# Recognition of Tail component by an antibody Fv

The target is Tail component: MKAKELYKILSSTKIPCAYMIHTEKVSPPFLIYRGSGANNFKSDDEVYYTDYGYTIEYYFKEKDEEKEEAIEKVLNQNKIIWEKSEDVYIDSEKLFLIYYTI

The starting Fv, numbered sequentially along each chain: VH: QVQLVQSGAEVKKPGSSVKVSCKASGGSFSVSINSWVRQAPGQGLEYLGEVNALTGQTNYNKKFKGRVTITADKSTSTAYMELSSLRSEDTAVYYCARLGMKFTALIIVHDYWGQGTMVTVSS VL: DVVMTQSPLSLPVTLGQPASISCRSSQSLVFPDGNTYLNWFQQRPGQSPRRLIYKGSDRDSGVPDRFSGSGSGTDFTLKISRVEAEDVGVYYCMQTLEYPFTFGQGTKLEIK

In silico complex, binder last:
């Protein structure tokens, strides 16, 4: 999947979305995604294979399961297989994070 | 204030490996992207790759043909870059950096660089 | 890989005068999210690099406003309106649109 294609899919949620970095003022909730195109498994000094994908990061201050469901719905509608993290608290930013690996 | 402190200079023989550490203080290590850039003497900057401290996922410059391994240890707030099968042309200063902070609650955009680690490969 | 080409490679400038550095990419650095994935870095003698400009034209925190970035698609310019002694160093452009990220060759700025 191309980065531009994923941008259109994620933007359809109406959640502010950026590739790599948000550099304008943006308030939570928002999305950032970036490529993970070198998913090499190197724990034993071997490269098993490269798997191309993305990590989608959803940042929020208040839990809103409807927004999470909106993200998951657009991924499902586009037949994108995803794995979801638990809620991660970022103490230095006073912010929550959920990331999806696709 | 984020600070990145790298391990000390190394002298290596061809064919060996080097592992450079980059310890972070301040800021949010667990959601950072830790990038590595090198500079041969008198030459320009060259990107090696990066690791996402959150997921452990990496992106490498294919020029190095799998000789580069970059990792992050959240428990010590330390990133590592290992370069194997060293050659004389790998002689360079190796920098760790946070080149594109994802965001802050205050939308403060700033890069952070380590002080650099000189790696000398002598034949 | 995206090729980044800088000119000039050496730039002697009189103190207090303007300086201009060009950077060209082998493909457009504009992405549909509205961002331009072009950065400018300064490396003073004996120091680590420091980012000056991101998104092609936005200054990083603490960067003096005598530094400005401009450009479109594939052609970018870093300008210093009035060169000061502390501006001596090497300037690099860098694209962050596609892996691997790539730098231009560098422009060495010196005071005459």
């Amino acid at each position: 999947m191309k980065a531009k294609e994923l941008y259109k899919i994620l933007s359809s949620t109406k959640i502010p979305c950026a590739y790599m970095i948000h550099t304008e003022k943006v308030s939570p909730p928002f999305l950032i995604y970036r490529g993970s195109g070198a998913n090499n498994f190197k724990s034993d000094d071997e490269v098993y294979y490269t798997d191309y994908g993305y990590t989608i990061e959803y940042y929020f201050k208040e839990k809103d399961e409807e927004k999470e469901e909106a993200i998951e719905k657009v991924l499902n509608q586009n037949k994108i297989i995803w794995e979801k993290s638990e809620d991660v608290y970022i103490d230095s930013e006073k912010l929550f994070l959920i990331y999806y690996t696709i | 204030q984020v600070q990145l402190v790298q391990s000390g200079a190394e002298v290596k023989k061809p064919g060996s490996s080097v592992k450079v550490s980059c310890k972070a203080s301040g800021g949010s290590f667990s959601v950072s992207i830790n990038s590595w850039v090198r500079q041969a003497p008198g030459q320009g900057l060259e990107y090696l790759g990066e690791v996402n401290a959150l997921t452990g996922q990496t992106n490498y410059n294919k020029k190095f043909k799998g000789r580069v391994t970059i990792t992050a240890d959240k428990s010590t707030s330390t990133a590592y870059m290992e370069l194997s099968s060293l050659r004389s042309e790998d002689t360079a200063v190796y920098y760790c950096a946070r080149l594109g902070m994802k965001f802050t609650a205050l939308i403060i955009v700033h890069d952070y660089w380590g002080q650099g680690t000189m790696v000398t490969v002598s034949s | 890989d995206v090729v980044m080409t800088q000119s000039p490679l050496s730039l002697p400038v009189t103190l207090g005068q303007p300086a201009s550095i060009s950077c060209r990419s082998s493909q457009s650095l504009v992405f549909p999210d509205g961002n331009t994935y072009l950065n400018w870095f300064q490396q003073r003698p004996g120091q680590s690099p420091r980012r000056l400009i991101y998104k092609g034209s936005d200054r990083d925190s603490g960067v003096p406003d005598r530094f400005s970035g401009s450009g479109s698609g594939t052609d970018f310019t870093l300008k210093i309106s009035r060169v000061e002694a502390e501006d001596v160093g090497v300037y690099y452009c860098m694209q962050t649109l596609e892996y691997p990220f790539t730098f231009g060759q560098g422009t060495k700025l010196e005071i005459k």

All structures and binding changes here come from a computational model of the interface, not from measurement.

## Trial 1: heavy Q to N at position 57 and A to P at position 105

Together, these swaps are predicted to leave binding about as tight as before. Heavy N57, a shorter amide, preserves the contact with target S36 and the hydrogen bond to target T55. Heavy P105 loses alanine's backbone hydrogen bond to target E93 and only grazes target K25, V26 and P28. The starting design remains the parent sequence.

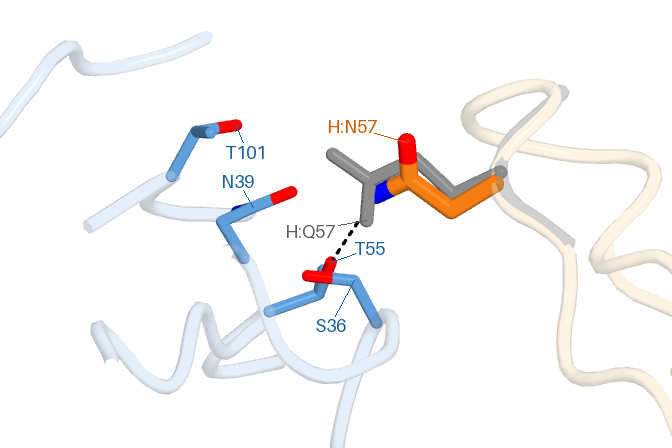
Heavy Q to N at position 57, with the old side chain gray, the new one orange, and target S36, N39, T55 and T101 blue. Here and below, any dashes link polar atoms that lie close in one sampled model; some don't hold up in repeat predictions, and the text doesn't count them.

## Trial 2: light D to L at position 33 and T to L at position 96

Two leucines enter the light chain, and the computed outcome is essentially no change. Light L33 still rests against target Y7 but cannot make aspartate's hydrogen bond to the target Y19 backbone, which therefore seems dispensable. Light position 96 skims target M20 with either residue. Neither swap is kept.

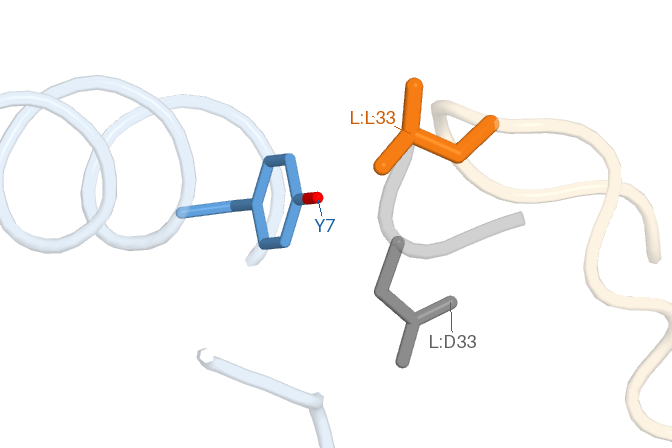
Light D to L at position 33, beside target Y7.

## Trial 3: light P to R at position 32

With arginine in place, the target is predicted to be engaged less well than by the parent sequence. Like proline, light R32 lies against target K4 and Y7, but it brings a positive charge close to target K8. Repulsion is a plausible cause, although light Y99 also loses contact with target M20. Proline stays.

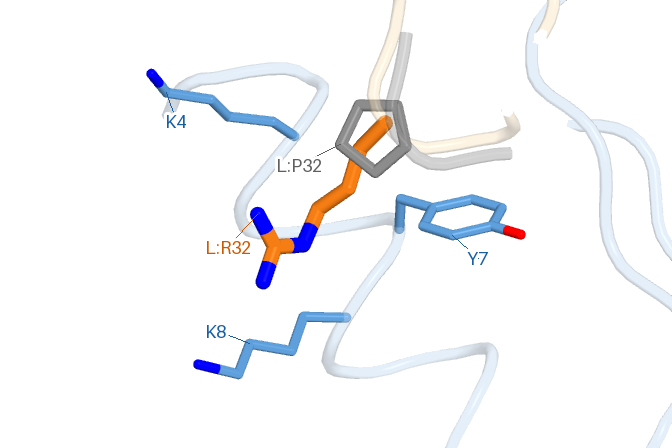
Light P to R at position 32, with target K4, Y7 and K8.

## Trial 4: heavy N to S at position 59 and light Y to K at position 99

This pair is expected to impair binding. Heavy N59 hydrogen-bonds to the backbone of target G35 and G37, whereas the shorter serine hardly reaches that stretch. Light K99 gains a hydrogen bond to the target G35 backbone but gives up tyrosine's packing against target M20. Either loss could be responsible, and both swaps are dropped.

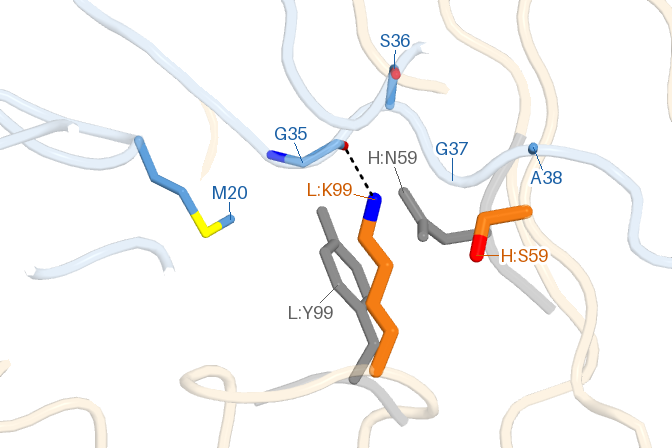
Heavy N to S at position 59 and light Y to K at position 99, with target M20 and G35 to A38.

## Trial 5: heavy K to I at position 102

In the model, isoleucine leaves the Fv binding about as tightly. Heavy K102 forms a salt bridge with target E57 but sits near the like charge of target R34. Isoleucine removes both effects and nestles against target I32, R34 and Y59, while heavy N52 gains a hydrogen bond to target E57. Gains and losses may cancel, and the parent sequence stands.

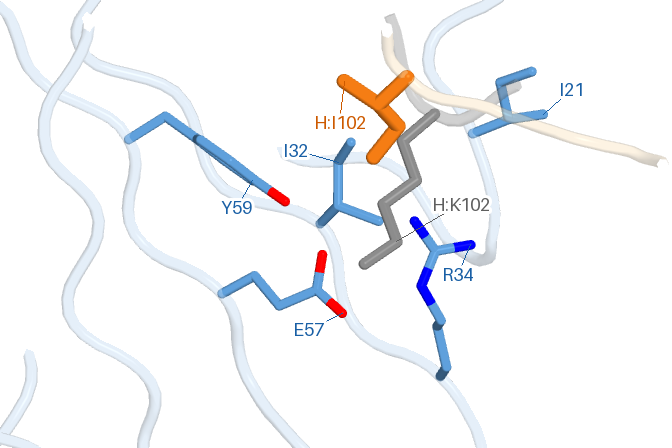
Heavy K to I at position 102, among target I32, R34, E57 and Y59.

## Trial 6: heavy S to L at position 28 and light K to F at position 55

Two polar residues become hydrophobic, and the predicted outcome is a decline. Heavy L28 loses serine's hydrogen bond to target S92. Light F55 still touches target T23 but lacks lysine's hydrogen bond to it and salt bridge with target E24. The whole Fv also shifts on the target, so the cost cannot be assigned to one contact. Neither swap is kept.

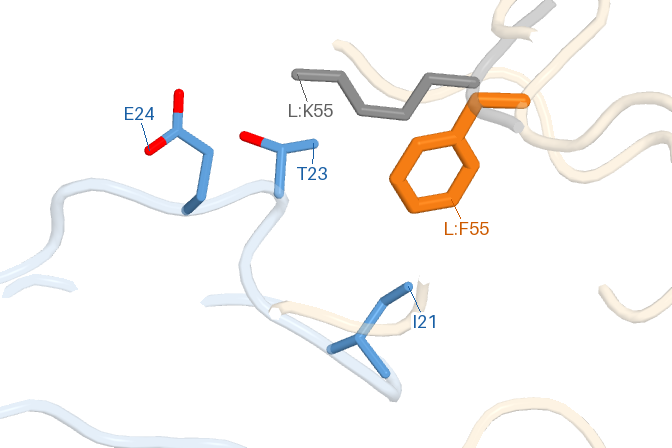
Light K to F at position 55, with target I21, T23 and E24.

## Trial 7: heavy V to T at position 31 and T to K at position 104

With these swaps in place, modelled engagement is poorer than for the parent sequence. Heavy V31 sits against target I90, which the similarly sized but more polar threonine only brushes. Heavy T104 grazes target E93, yet lysine finds no lasting partner there. Weaker hydrophobic packing is one possible cause, though neither swap is tested alone. Both are dropped.

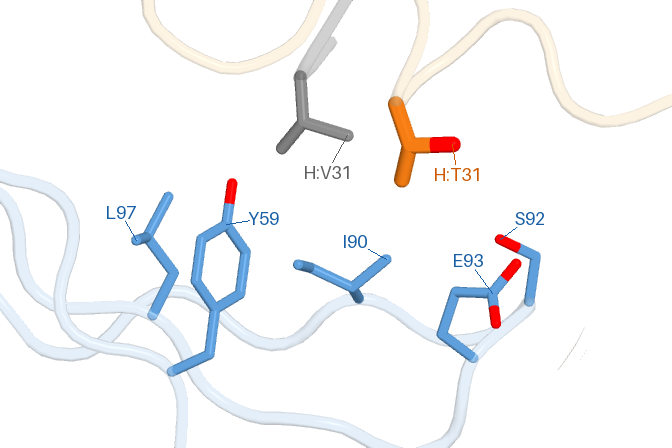
Heavy V to T at position 31, with target I90, S92 and E93.

## Trial 8: heavy D to A at position 111

This swap is expected to make little difference to binding. Neither residue holds a contact with the target. Some contacts rearrange elsewhere, including loss of the hydrogen bond from light K55 to target T23, with no evident net effect. Aspartate stays.

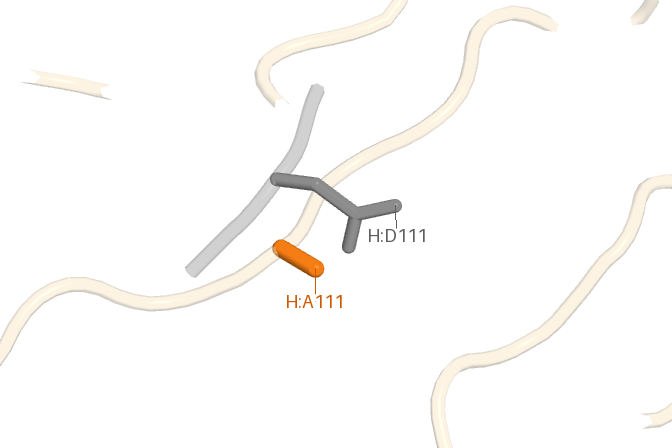
Heavy D to A at position 111, with no target residue near enough to show.

## Trial 9: light K to F at position 55 and F to Y at position 101

These swaps are predicted to leave the Fv binding far less tightly. Light F55 meets target I21 and T23 but again forfeits the hydrogen bond to T23 and the salt bridge with target E24. Light Y101 largely loses phenylalanine's contact with target M20, perhaps because its hydroxyl fits poorly. Both trials with light F55 fare badly, which suggests that the salt bridge matters, but neither isolates it. The parent sequence stands.

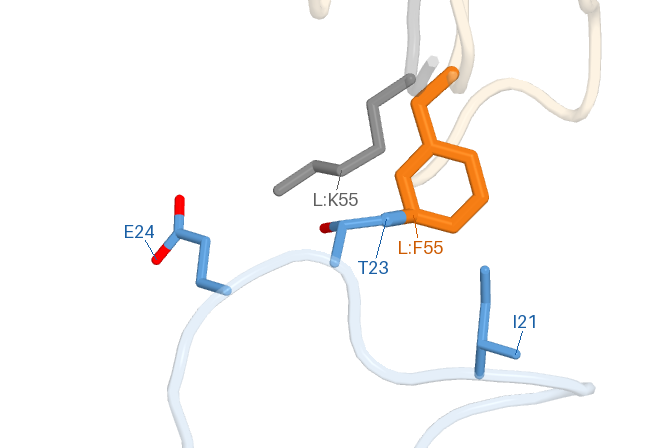
Light K to F at position 55, near target I21, T23 and E24.

## Trial 10: heavy F to Y at position 103

A hydroxyl is added to the ring, and computed binding is about the same. Heavy F103 contacts target F30, Y59 and L95, while tyrosine contacts target H22, F30 and I32. This surface seems to accommodate an aromatic ring in more than one way. Phenylalanine stays.

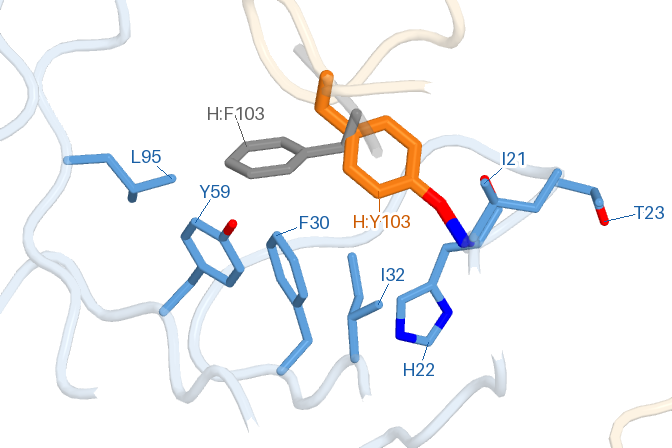
Heavy F to Y at position 103, among target H22, F30, I32, Y59 and L95.

## Trial 11: light Y to D at position 99

With aspartate in place, the target is predicted to be held less well than by the parent sequence. The small, charged side chain cannot replace the ring against target M20, and heavy N59 also loses its hydrogen bonds to the backbone of target G35 and G37. As in trial 4, both sets of contacts go together, so either may explain the decline. Tyrosine stays.

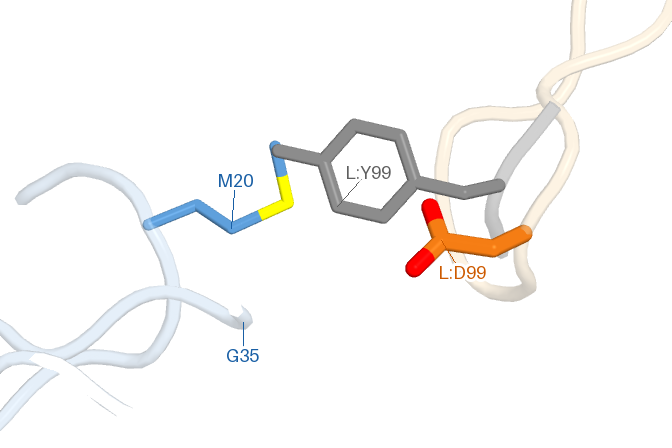
Light Y to D at position 99, with target M20 and G35.

## Trial 12: heavy I to Y at position 107

This swap makes no clear difference to predicted binding. Heavy I107 leans on target K25, while tyrosine makes no consistent contact, suggesting that this packing contributes little. The swap is not kept.

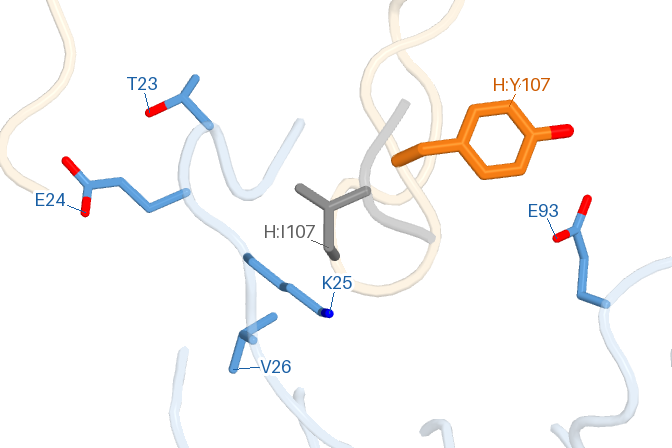
Heavy I to Y at position 107, with target T23 to V26 and E93.

## Trial 13: heavy Q to N at position 57 and T to I at position 58

In the model, these swaps leave the Fv binding more tightly. Heavy N57 trades glutamine's hydrogen bond to target T55 for one to the target G35 backbone, and lies against target S36 and T55. Heavy position 58, previously without a stable contact, now forms a backbone-to-backbone hydrogen bond with target G37. Isoleucine's side chain takes no part in that bond, so it may act by positioning the loop. Both swaps enter the parent sequence.

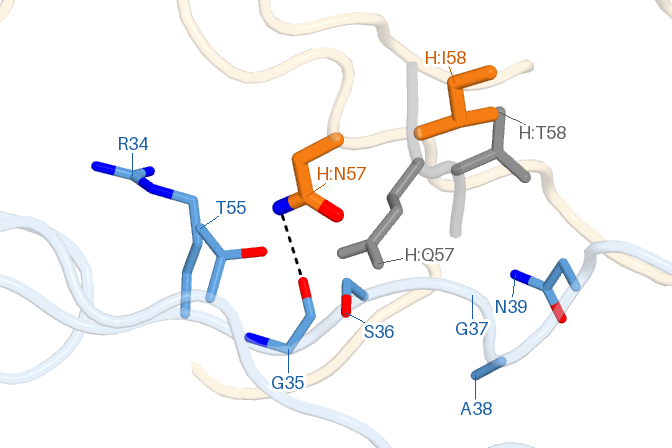
Heavy Q to N at position 57 and T to I at position 58, with target R34 to N39 and T55.

## Trial 14: heavy N to Q at position 57

Glutamine is restored while heavy I58 remains, and the predicted outcome is a decline. The hydrogen bond returns from the target G35 backbone to target T55. This isolates a benefit of asparagine, probably because its length suits the backbone bond. In trial 1 it brought neither that bond nor a gain, so its value may depend on heavy I58 or have been masked by heavy P105. Asparagine stays.

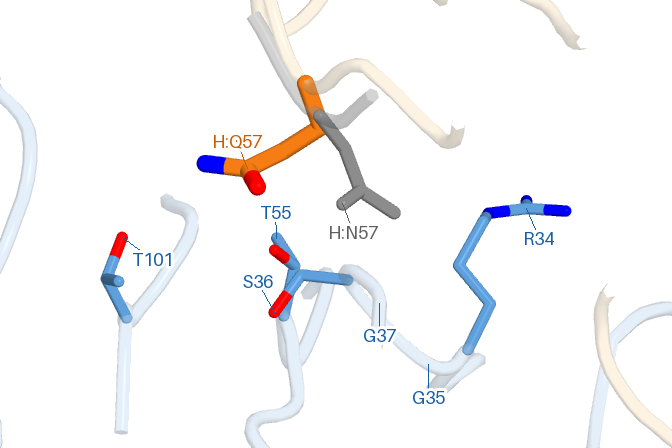
Heavy N to Q at position 57, with target G35, S36, G37 and T55.

## Trial 15: light Y to F at position 37

With phenylalanine in place, the target is predicted to be engaged better than by the parent sequence. The ring still sits against target Y19 and M20, but the hydrogen bond to the Y19 backbone disappears, as do those from light N35 to target I21 and T23. These losses do not explain the gain. Possibly the hydroxyl costs more to remove from water than its bond repays. The swap is carried forward.

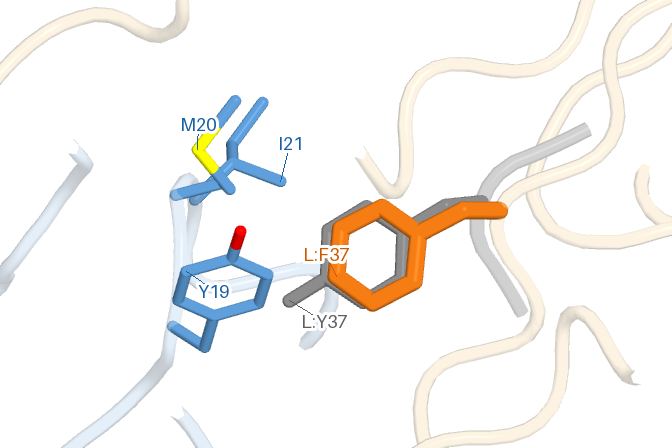
Light Y to F at position 37, with target Y19, M20 and I21.

## Trial 16: heavy N to L at position 52

This swap is expected to leave binding much as it is. Heavy N52 only skims target E57, and leucine makes similarly faint contact with target R34 and E57, so there seems little to gain or lose. Asparagine stays.

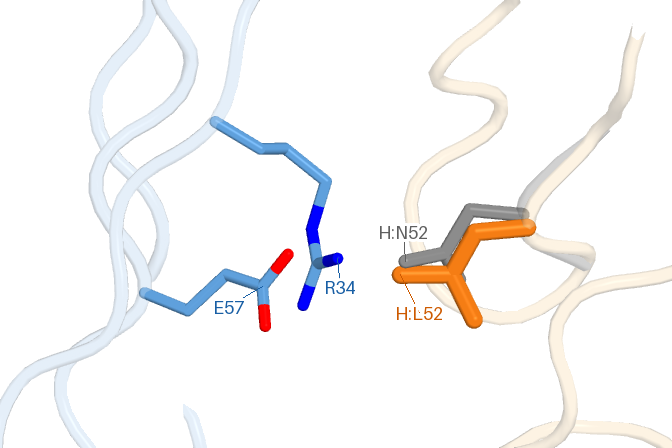
Heavy N to L at position 52, near target R34 and E57.

## The final design

The best design is the one from trial 15: VH: QVQLVQSGAEVKKPGSSVKVSCKASGGSFSVSINSWVRQAPGQGLEYLGEVNALTGNINYNKKFKGRVTITADKSTSTAYMELSSLRSEDTAVYYCARLGMKFTALIIVHDYWGQGTMVTVSS VL: DVVMTQSPLSLPVTLGQPASISCRSSQSLVFPDGNTFLNWFQQRPGQSPRRLIYKGSDRDSGVPDRFSGSGSGTDFTLKISRVEAEDVGVYYCMQTLEYPFTFGQGTKLEIK

It carries heavy Q to N at position 57, heavy T to I at position 58 and light Y to F at position 37. Its predicted binding is far better than that of the starting design, and its interface is modelled with confidence.

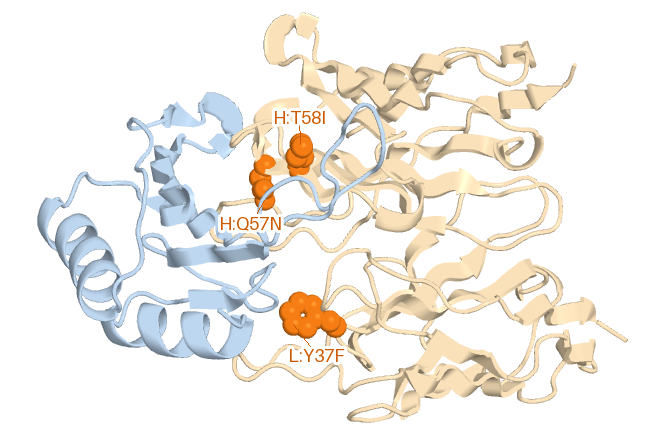
The final complex, with the target pale blue, the binder pale orange and the side chains that differ from the start as orange spheres.

## What this target wants from a binder

The predictions favor aromatic packing around target Y19 and M20, supplied by light F37, Y99 and F101, along with the untested light F31. Phenylalanine is preferred to tyrosine at light position 37, and possibly at 101. Along target G35 to G37, they favor hydrogen bonds to the backbone, made by the short amides of heavy N57 and N59 and the main chain of heavy I58.

Paired swaps suggest, less firmly, keeping the positive light K55 opposite target E24, the hydrophobic heavy V31 against target I90 and the small, polar heavy S28 beside target S92. Heavy positions 52, 102, 103, 107 and 111 tolerate the alternatives tried, without gain.

The predictions argue against a positive charge at light position 32, near target K8, against charged replacements for light Y99, and against the longer amide at heavy position 57 once I58 is present.